The target is a D-isomer specific 2-hydroxyacid dehydrogenase catalytic domain-containing protein from candidate phyla bacteria.

Target sequence: MAKPSPKTQIKLKVRIPRIIMDIRDADPTLLEKLEPGLETLDARIKVIGEGAETLPHVFSLEEAMEEADIWVVFSNKRPKDLKDIVMAGIVPVMLEGLHPAAENYNPSEESGNAFLFPRLSVWYIYGSLVRAIENFGFTYDWKTLTEHGKELAV

Starting minibinder sequence: RKELFKLLLQASTKMMRILGDDDDDDDDDDDDEEEEEAAALFEQLVDDLDARFAAAAEDDDDDLDAEDREEMLEALSPLRSEALERRRRRRRR

In silico complex, binder last:
């Protein structure tokens, strides 16, 4: 009755990440252009903010923060609730420079607290989002990121 | 546009598999060959991307311009860097 496991050894899967696309104070057009790329990702995606109505929305900030692993900021302004987001163990994906303590994750140094993109553009945002999703599958790296996230609460 | 996103995702997945995969722990002696293979794969993926952009520009009205191509190529670089940094960490333990 026992079935031998093939030892072809891809890492055992971690649950899929839950992602909040934060278009508050942002042009929703960027997220709308990104939507075909979101179909390629193994992630649960919900939107907070006005626009991109083809995607599921969350209207309770508290509920969004309880069910998020990754928070993608589409604005060129720091979210007012960034402190609460990172203290809840959520990792931001956001534009470089929004917070002086923000540092792009570097697995060689095991440093960093976010995934940062250099410009508000579909391709840069997608690249940083892919990095975040890949790192979510590495439990050690994700724990490191969420612990360092407290640096953004100041 | 969706096909371009898929190409970028596939590139990231292949690079992570070659450079950053930590499931095989008997590869101490072949590090230079893996690095050369990953570099060749990266160049092949860049060539594939350029071919897709050229085909899209001939085919239709999607405003894929030189800026879009440049940004896609630049987005590949951090994905490759991520894989290399993970390999560097694994080698140090």
């Amino acid at each position: 009755m026992a079935k031998p496991s093939p030892k072809t050894q891809i890492k055992l899967k971690v649950r899929i990440p839950r992602i909040i696309m934060d278009i508050r104070d942002a042009d929703p057009t960027l997220l709308e252009k990104l939507e075909p790329g979101l179909e390629t990702l193994d992630a649960r995606i919900k939107v907070i903010g006005e626009g991109a109505e083809t995607l599921p929305h969350v209207f309770s900030l508290e509920e969004a923060m309880e069910e998020a692993d990754i928070w993608v900021v589409f604005s060129n302004k720091r979210p007012k609730d960034l402190k609460d987001i990172v203290m809840a163990g959520i990792v931001p994906v956001m534009l470089e420079g929004l917070h002086p303590a923000a540092e792009n994750y570097n697995p060689s140094e095991e440093s960093g607290n976010a995934f940062l993109f250099p410009r508000l553009s579909v391709w840069y945002i997608y690249g940083s989002l892919v990095r975040a999703i890949e790192n979510f599958g590495f439990t050690y790296d994700w724990k490191t990121l969420t612990e360092h996230g407290k640096e953004l609460a100041v | 546009r969706k096909e371009l996103f898929k190409l970028l995702l596939q590139a990231s997945t292949k690079m992570m598999r070659i450079l950053g995969d930590d499931d095989d722990d008997d590869d101490d002696d072949d590090d230079d060959e893996e690095e050369e293979e990953a570099a060749a794969l990266f160049e092949q993926l860049v060539d594939d991307l350029d071919a897709r952009f050229a085909a899209a520009a001939e085919d239709d009205d999607d405003d894929l311009d030189a800026e879009d191509r440049e940004e896609m190529l630049e987005a590949l670089s951090p994905l490759r860097s991520e894989a290399l940094e993970r390999r560097r960490r694994r080698r140090r333990r």

All structures and effects described here came from computational prediction, and none was measured.

## Variant 1: Met72Asn

Met72, in the binder's third helix, packed against target Trp123. Its replacement with asparagine was predicted to be strongly deleterious. No reliable complex was obtained, probably because a short, polar amide covers an indole ring less well than a flexible, nonpolar methionine.

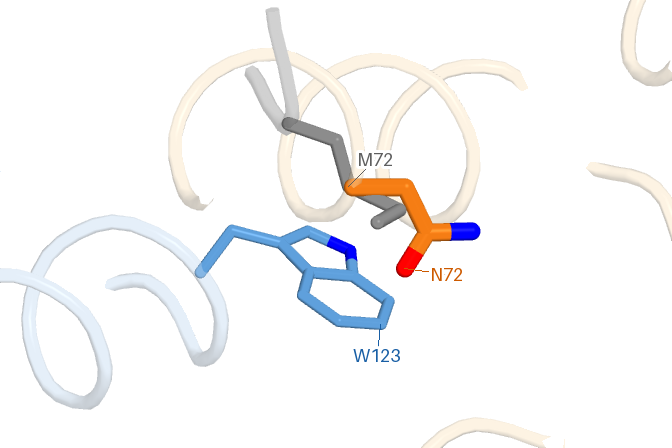
Met72Asn overlaid on the earlier pose beside target Trp123, with the old side chain gray, the new one orange and target residues blue. These views use one predicted model apiece and draw its polar contacts as dashes; a bond that most other predictions lack is treated as absent in the text.

## Variant 2: Leu4Arg, Leu8Phe and Arg89Trp

In the binder's first helix, Leu4 lay against target Trp123 and Leu8 against Tyr126. In its third, Arg89 contacted target Pro107 and Glu110 and formed a salt bridge with Asp141. Together, the substitutions were predicted to be highly deleterious, leaving the binder's placement uncertain. Charge at position 4 or bulk at 89 may have disturbed packing, but the effects could not be separated.

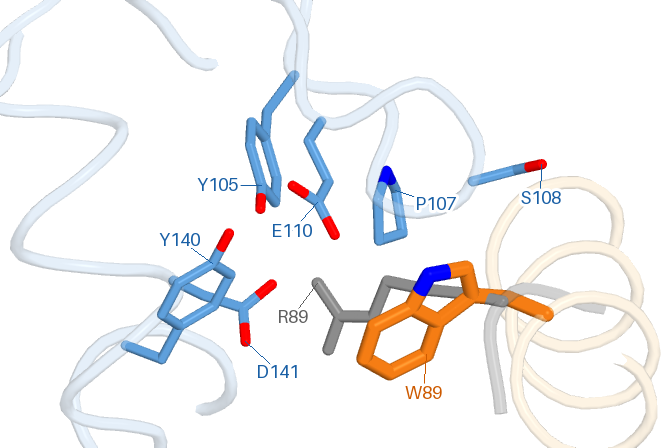
Arg89Trp overlaid on the earlier pose, near target Pro107, Glu110 and Asp141.

## Variant 3: Ser12Glu

Ser12, in the binder's first helix, hydrogen-bonded to target Glu134. Glutamate here was predicted to be severely deleterious. The complex could not be modelled reliably, plausibly because a small hydrogen-bond donor had become a larger acid facing another acid.

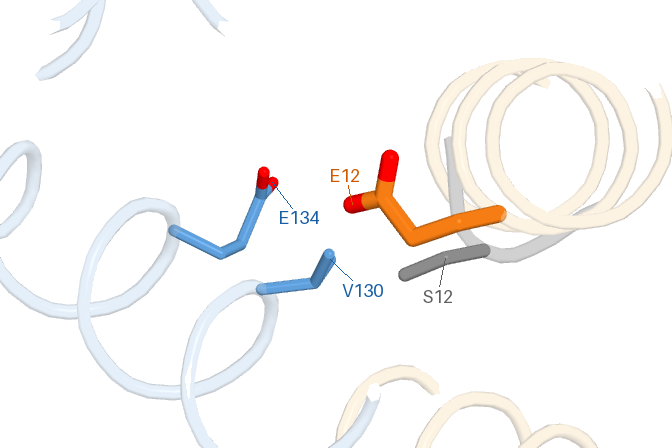
Ser12Glu with target Val130 and Glu134.

## Variant 4: Glu71Arg

The binder's third-helix Glu71 hydrogen-bonded to target Ser121 and rested against Trp123 and Tyr124. A strongly deleterious effect was predicted for arginine, and no dependable arrangement emerged. Arginine cannot accept a hydrogen bond as a carboxylate does, and nearby target Arg119 may have repelled it.

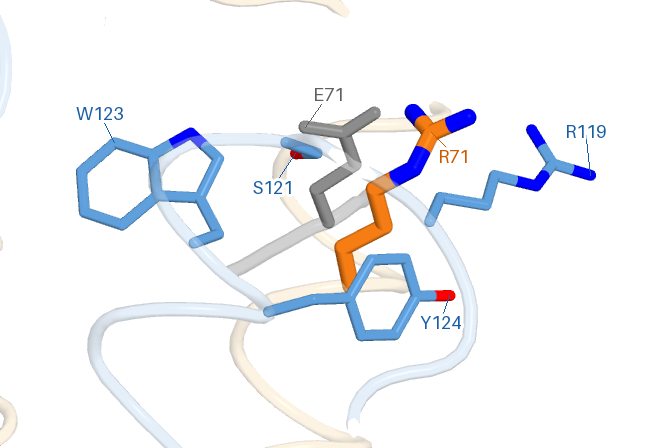
Glu71Arg with target Arg119, Ser121, Trp123 and Tyr124.

## Variant 5: Leu8Phe, Asp22Ala and Asp50Glu

Binder Leu8 touched target Tyr126, whereas Asp22, in a loop, and Asp50, in the second helix, had no persistent target contacts. The combination was predicted to be neutral and was not retained.

Phe8 reached target Trp123 and Gly127 as well as Tyr126, while positions 22 and 50 stayed uninvolved. Binder Ser12 lost its hydrogen bond to target Glu134, although binder Arg17 gained a salt bridge to it, so gains and losses may have cancelled. That phenylalanine fitted here pointed toward the other substitutions as the trouble in variant 2.

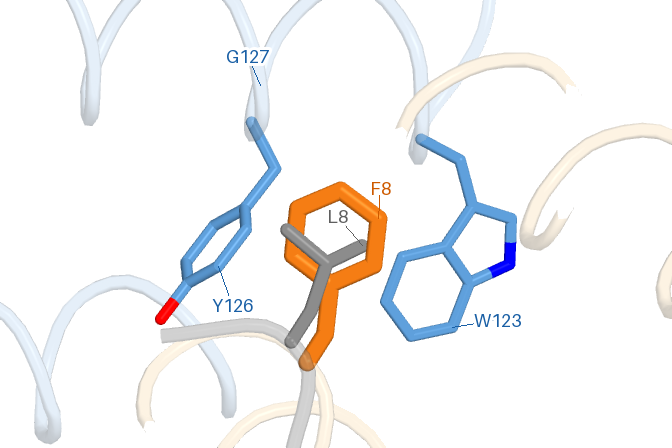
Leu8Phe with target Trp123, Tyr126 and Gly127.

## Variant 6: Glu74Asp

Glu74, in the binder's third helix, both packed against target Tyr124 and hydrogen-bonded to it. Shortening it to aspartate was predicted to be neutral, and glutamate was kept. Asp74 preserved both interactions, suggesting that the carboxylate mattered more than its reach.

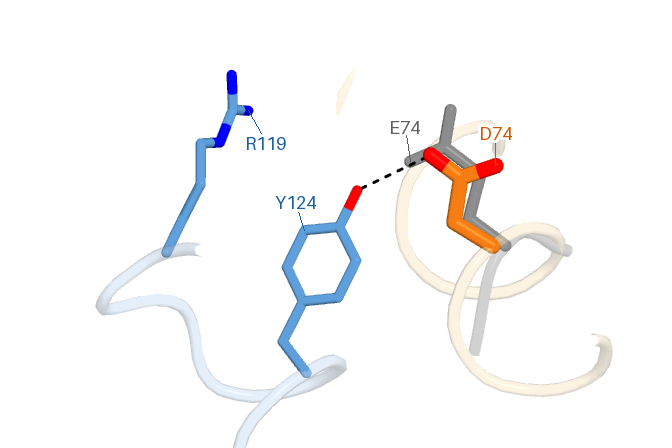
Glu74Asp with target Arg119 and Tyr124.

## Variant 7: Arg86Gln

Further along that helix, binder Arg86 lay against target Pro107 and Phe138, hydrogen-bonded to Asn135 and paired with Asp141. Glutamine was predicted to be highly deleterious, with no well-defined binding mode. Being shorter and uncharged, it could not form the salt bridge and probably could not span these partners.

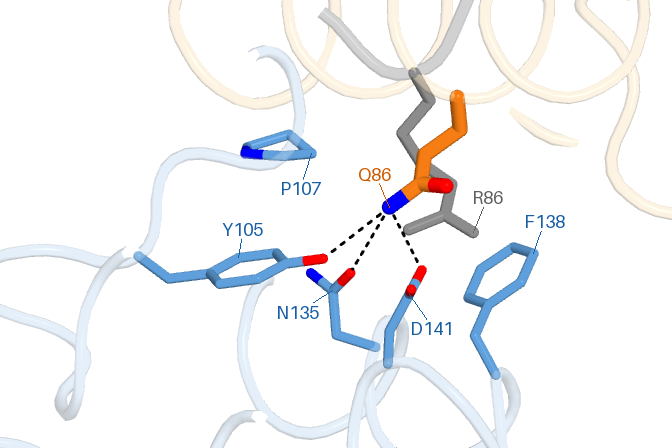
Arg86Gln with target Pro107, Asn135, Phe138 and Asp141.

## Variant 8: Arg92Asp

Near the binder's C-terminus, Arg92 hydrogen-bonded to the backbone of target Ser108. The prediction for aspartate was strongly deleterious, and the binder could not be placed with confidence. The substitution removed a long donor and may have introduced repulsion from target Glu109 and Glu110.

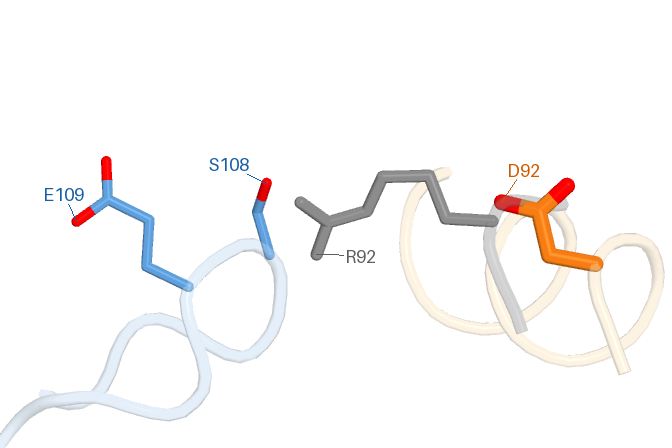
Arg92Asp with target Ser108 and Glu109.

## Variant 9: Glu71Ile

This variant put isoleucine in place of binder Glu71, the partner of target Ser121, Trp123 and Tyr124. It was predicted to be severely deleterious and yielded no trustworthy complex. Taken with Glu71Arg, this suggested that the site needed a hydrogen-bond acceptor, which nonpolar surface could not replace.

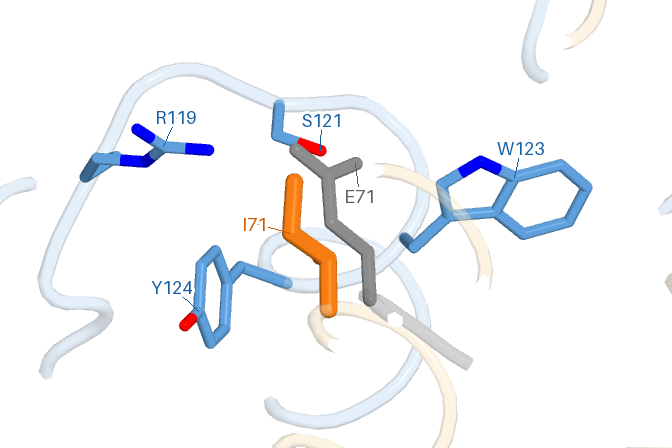
Glu71Ile with target Arg119, Ser121, Trp123 and Tyr124.

## Variant 10: Arg92His

Binder Arg92, which bonded to the backbone of target Ser108, was next changed to histidine. This was predicted to be strongly deleterious, leaving the docking unresolved. Since histidine is not acidic, the loss of arginine's reach or positive charge offered a better explanation than repulsion for both results here.

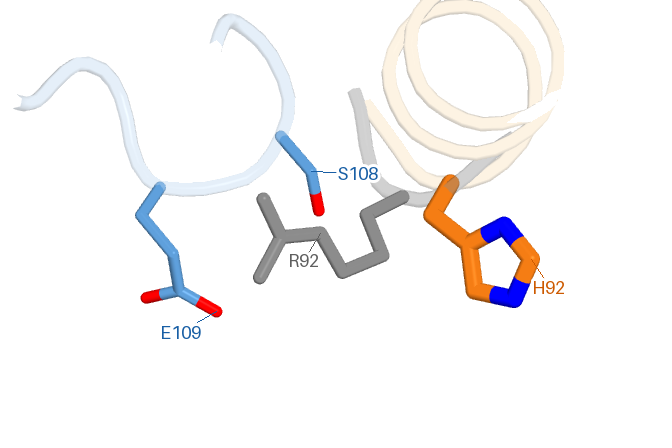
Arg92His overlaid on the earlier pose, beside target Ser108 and Glu109.

## Variant 11: Arg89Gly

Binder Arg89 packed against target Pro107 and Glu110 and paired with Asp141. Removing its side chain was predicted to be highly deleterious, and no reliable structure of the complex resulted. Glycine offers almost no packing surface and tends to destabilize helices, either of which could have been responsible.

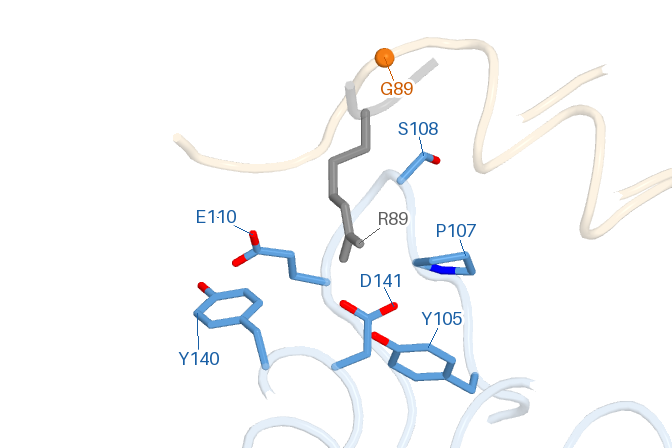
Arg89Gly with target Pro107, Glu110 and Asp141.

## Variant 12: Arg1Met, Glu82Asn and Glu85Gln

The binder's N-terminal Arg1 rested on target Trp123. In the third helix, Glu82 touched target Pro107, paired with Arg131 and hydrogen-bonded to Asn135, while Glu85 contacted Pro107 and hydrogen-bonded to Ser108. The combination was predicted to be strongly beneficial and became the best design so far.

Met1 remained on Trp123. Asn82 kept the bond to Asn135 and packed against Arg131 without a salt bridge. Gln85 lay along target Asn106, Pro107 and Ser108, making a backbone-to-backbone hydrogen bond with the last. Elsewhere, binder Leu9 gained target Tyr126, and binder Met16 gained Glu134 and Phe138. Removing two acids near a target surface bearing Glu110, Glu134 and Asp141 may have helped, but no substitution could be credited individually.

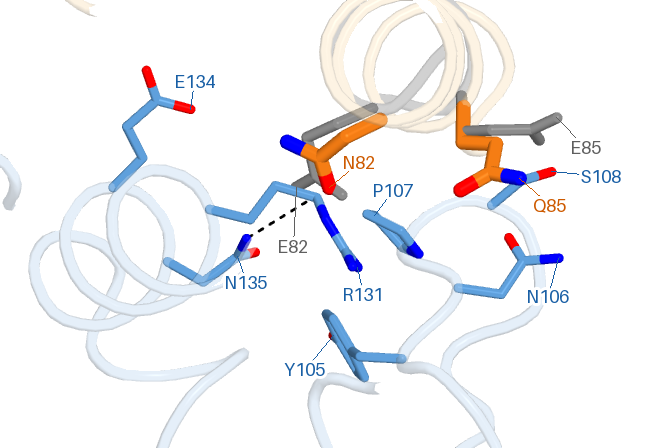
Glu82Asn and Glu85Gln with target Asn106, Pro107, Ser108, Arg131 and Asn135.

## Variant 13: Lys6His, Met16Glu and Gln85Trp

In the best design so far, first-helix Lys6 only grazed target Thr40 and Tyr126, Met16 packed against Glu134 and Phe138, and Gln85 lined the loop and helix start around Pro107. Changing all three was predicted to be severely deleterious, and the binder's position became uncertain. Glu16 may have repelled Glu134, or Trp85 may have been too bulky, but neither was tested alone.

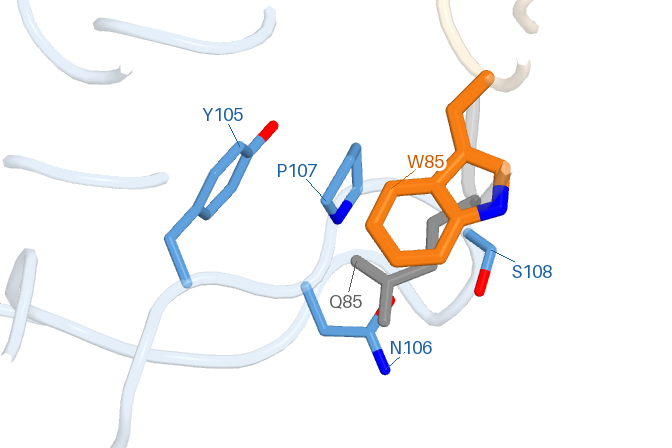
Gln85Trp with target Asn106, Pro107 and Ser108.

## Variant 14: Ser12Ala

Alanine removed the hydroxyl through which binder Ser12 bonded to target Glu134. The substitution was predicted to be deleterious. Ala12 merely brushed target Val130, and the contacts of binder Met16 with Phe138 and binder Glu71 with Arg119 disappeared. Small size alone thus seemed insufficient, and the hydroxyl probably helped to seat the first helix.

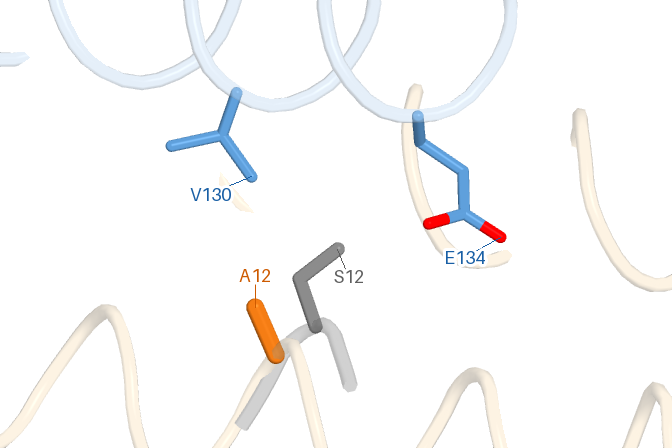
Ser12Ala with target Val130 and Glu134.

## Variant 15: Arg89Leu

Binder Arg89 now packed against target Pro107 and Glu110, hydrogen-bonded to the Pro107 backbone and formed salt bridges with Glu110 and Asp141. Leucine was predicted to be beneficial and was carried forward.

Leu89 retained only the packing, but neighbouring binder arginines gained contacts: Arg93 paired with target Glu110, Arg86 bonded to Tyr105 and Arg88 lay against Ser108. Set against the glycine variant, this suggested that position 89 needed a helix-compatible packing side chain, while its neighbours could supply the charge.

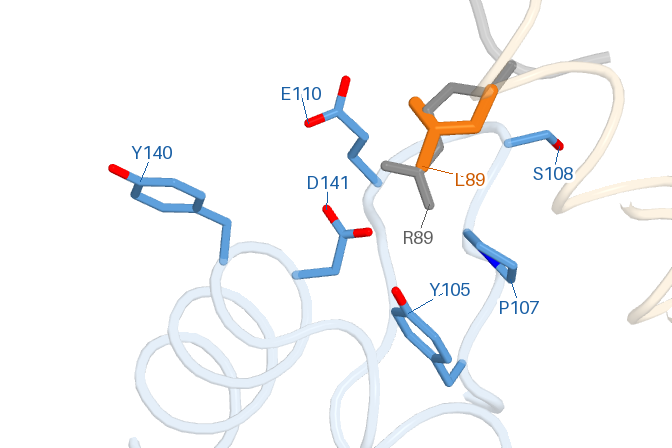
Arg89Leu with target Pro107, Ser108, Glu110 and Asp141.

## Variant 16: Thr13Lys

Thr13, in the binder's first helix, made only glancing contact with target Glu134. A neutral effect was predicted for lysine, which was not adopted. Lys13 remained equally peripheral and formed no salt bridge, so an opposite charge nearby was apparently not enough.

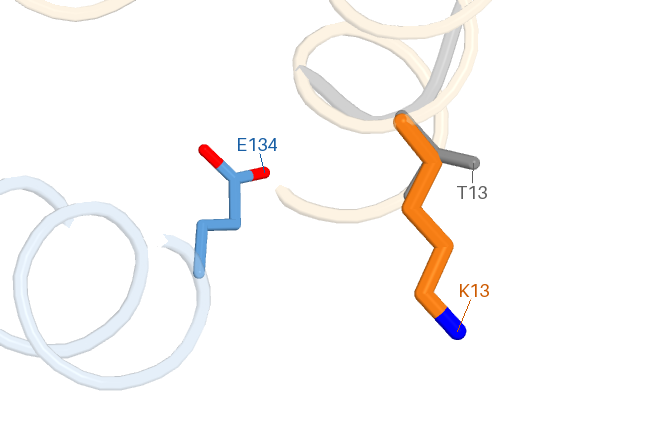
Thr13Lys with target Glu134.

## Variant 17: Arg86Asn

Binder Arg86 now hydrogen-bonded to target Tyr105 and Asn135, packed against Pro107 and Phe138 and paired with Asp141. Asparagine was predicted to be strongly deleterious. Asn86 kept only the contact with Phe138, while binder Leu89 lost its packing and Arg92 its bond to target Ser108. Arg86 therefore appeared to anchor this end of the helix, consistent with the glutamine result.

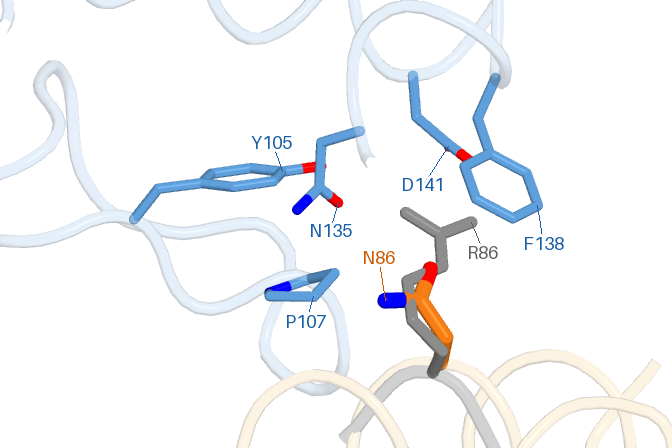
Arg86Asn with target Tyr105, Pro107, Asn135, Phe138 and Asp141.

## The resulting design

The best design overall was variant 15, which carried Arg1Met, Glu82Asn, Glu85Gln and Arg89Leu. Its interface was modelled with confidence, and the changes together were predicted to be strongly beneficial relative to the start.

Final sequence: MKELFKLLLQASTKMMRILGDDDDDDDDDDDDEEEEEAAALFEQLVDDLDARFAAAAEDDDDDLDAEDREEMLEALSPLRSNALQRRRLRRRR

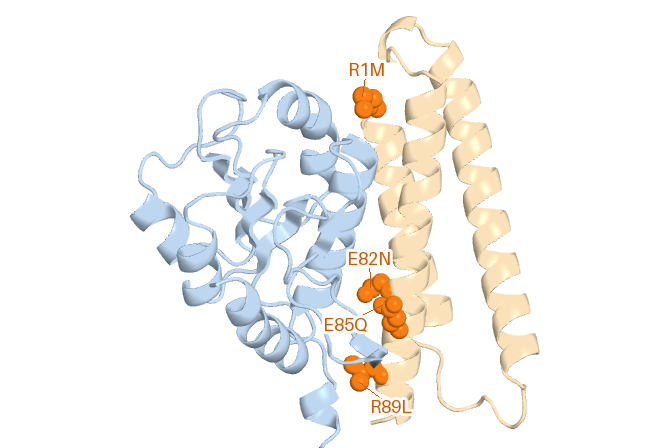
The final complex, with the target pale blue, the binder pale orange and side chains that differ from the start shown as orange spheres.

The predictions favored nonpolar cover for the target surface around Trp123, Tyr126 and Val130, supplied by binder Leu4, Phe5, Leu8, Leu9, Met72 and Leu79, although only Met72 was varied alone. Beside this patch, they favored glutamate at binder position 71 for target Ser121, either acid at 74 for Tyr124, and a small donor at 12 for Glu134.

Around target Pro107, they favored long, positive arginines at binder positions 86 and 92, with leucine packing at 89. The neutral amides at 82 and 85 were favored as a set with Met1. The changes to avoid, on these predictions, were replacing Arg86 or Arg92 with shorter residues, removing the carboxylate at 71, putting an acid or alanine at 12, making 72 short and polar, and leaving 89 without a side chain.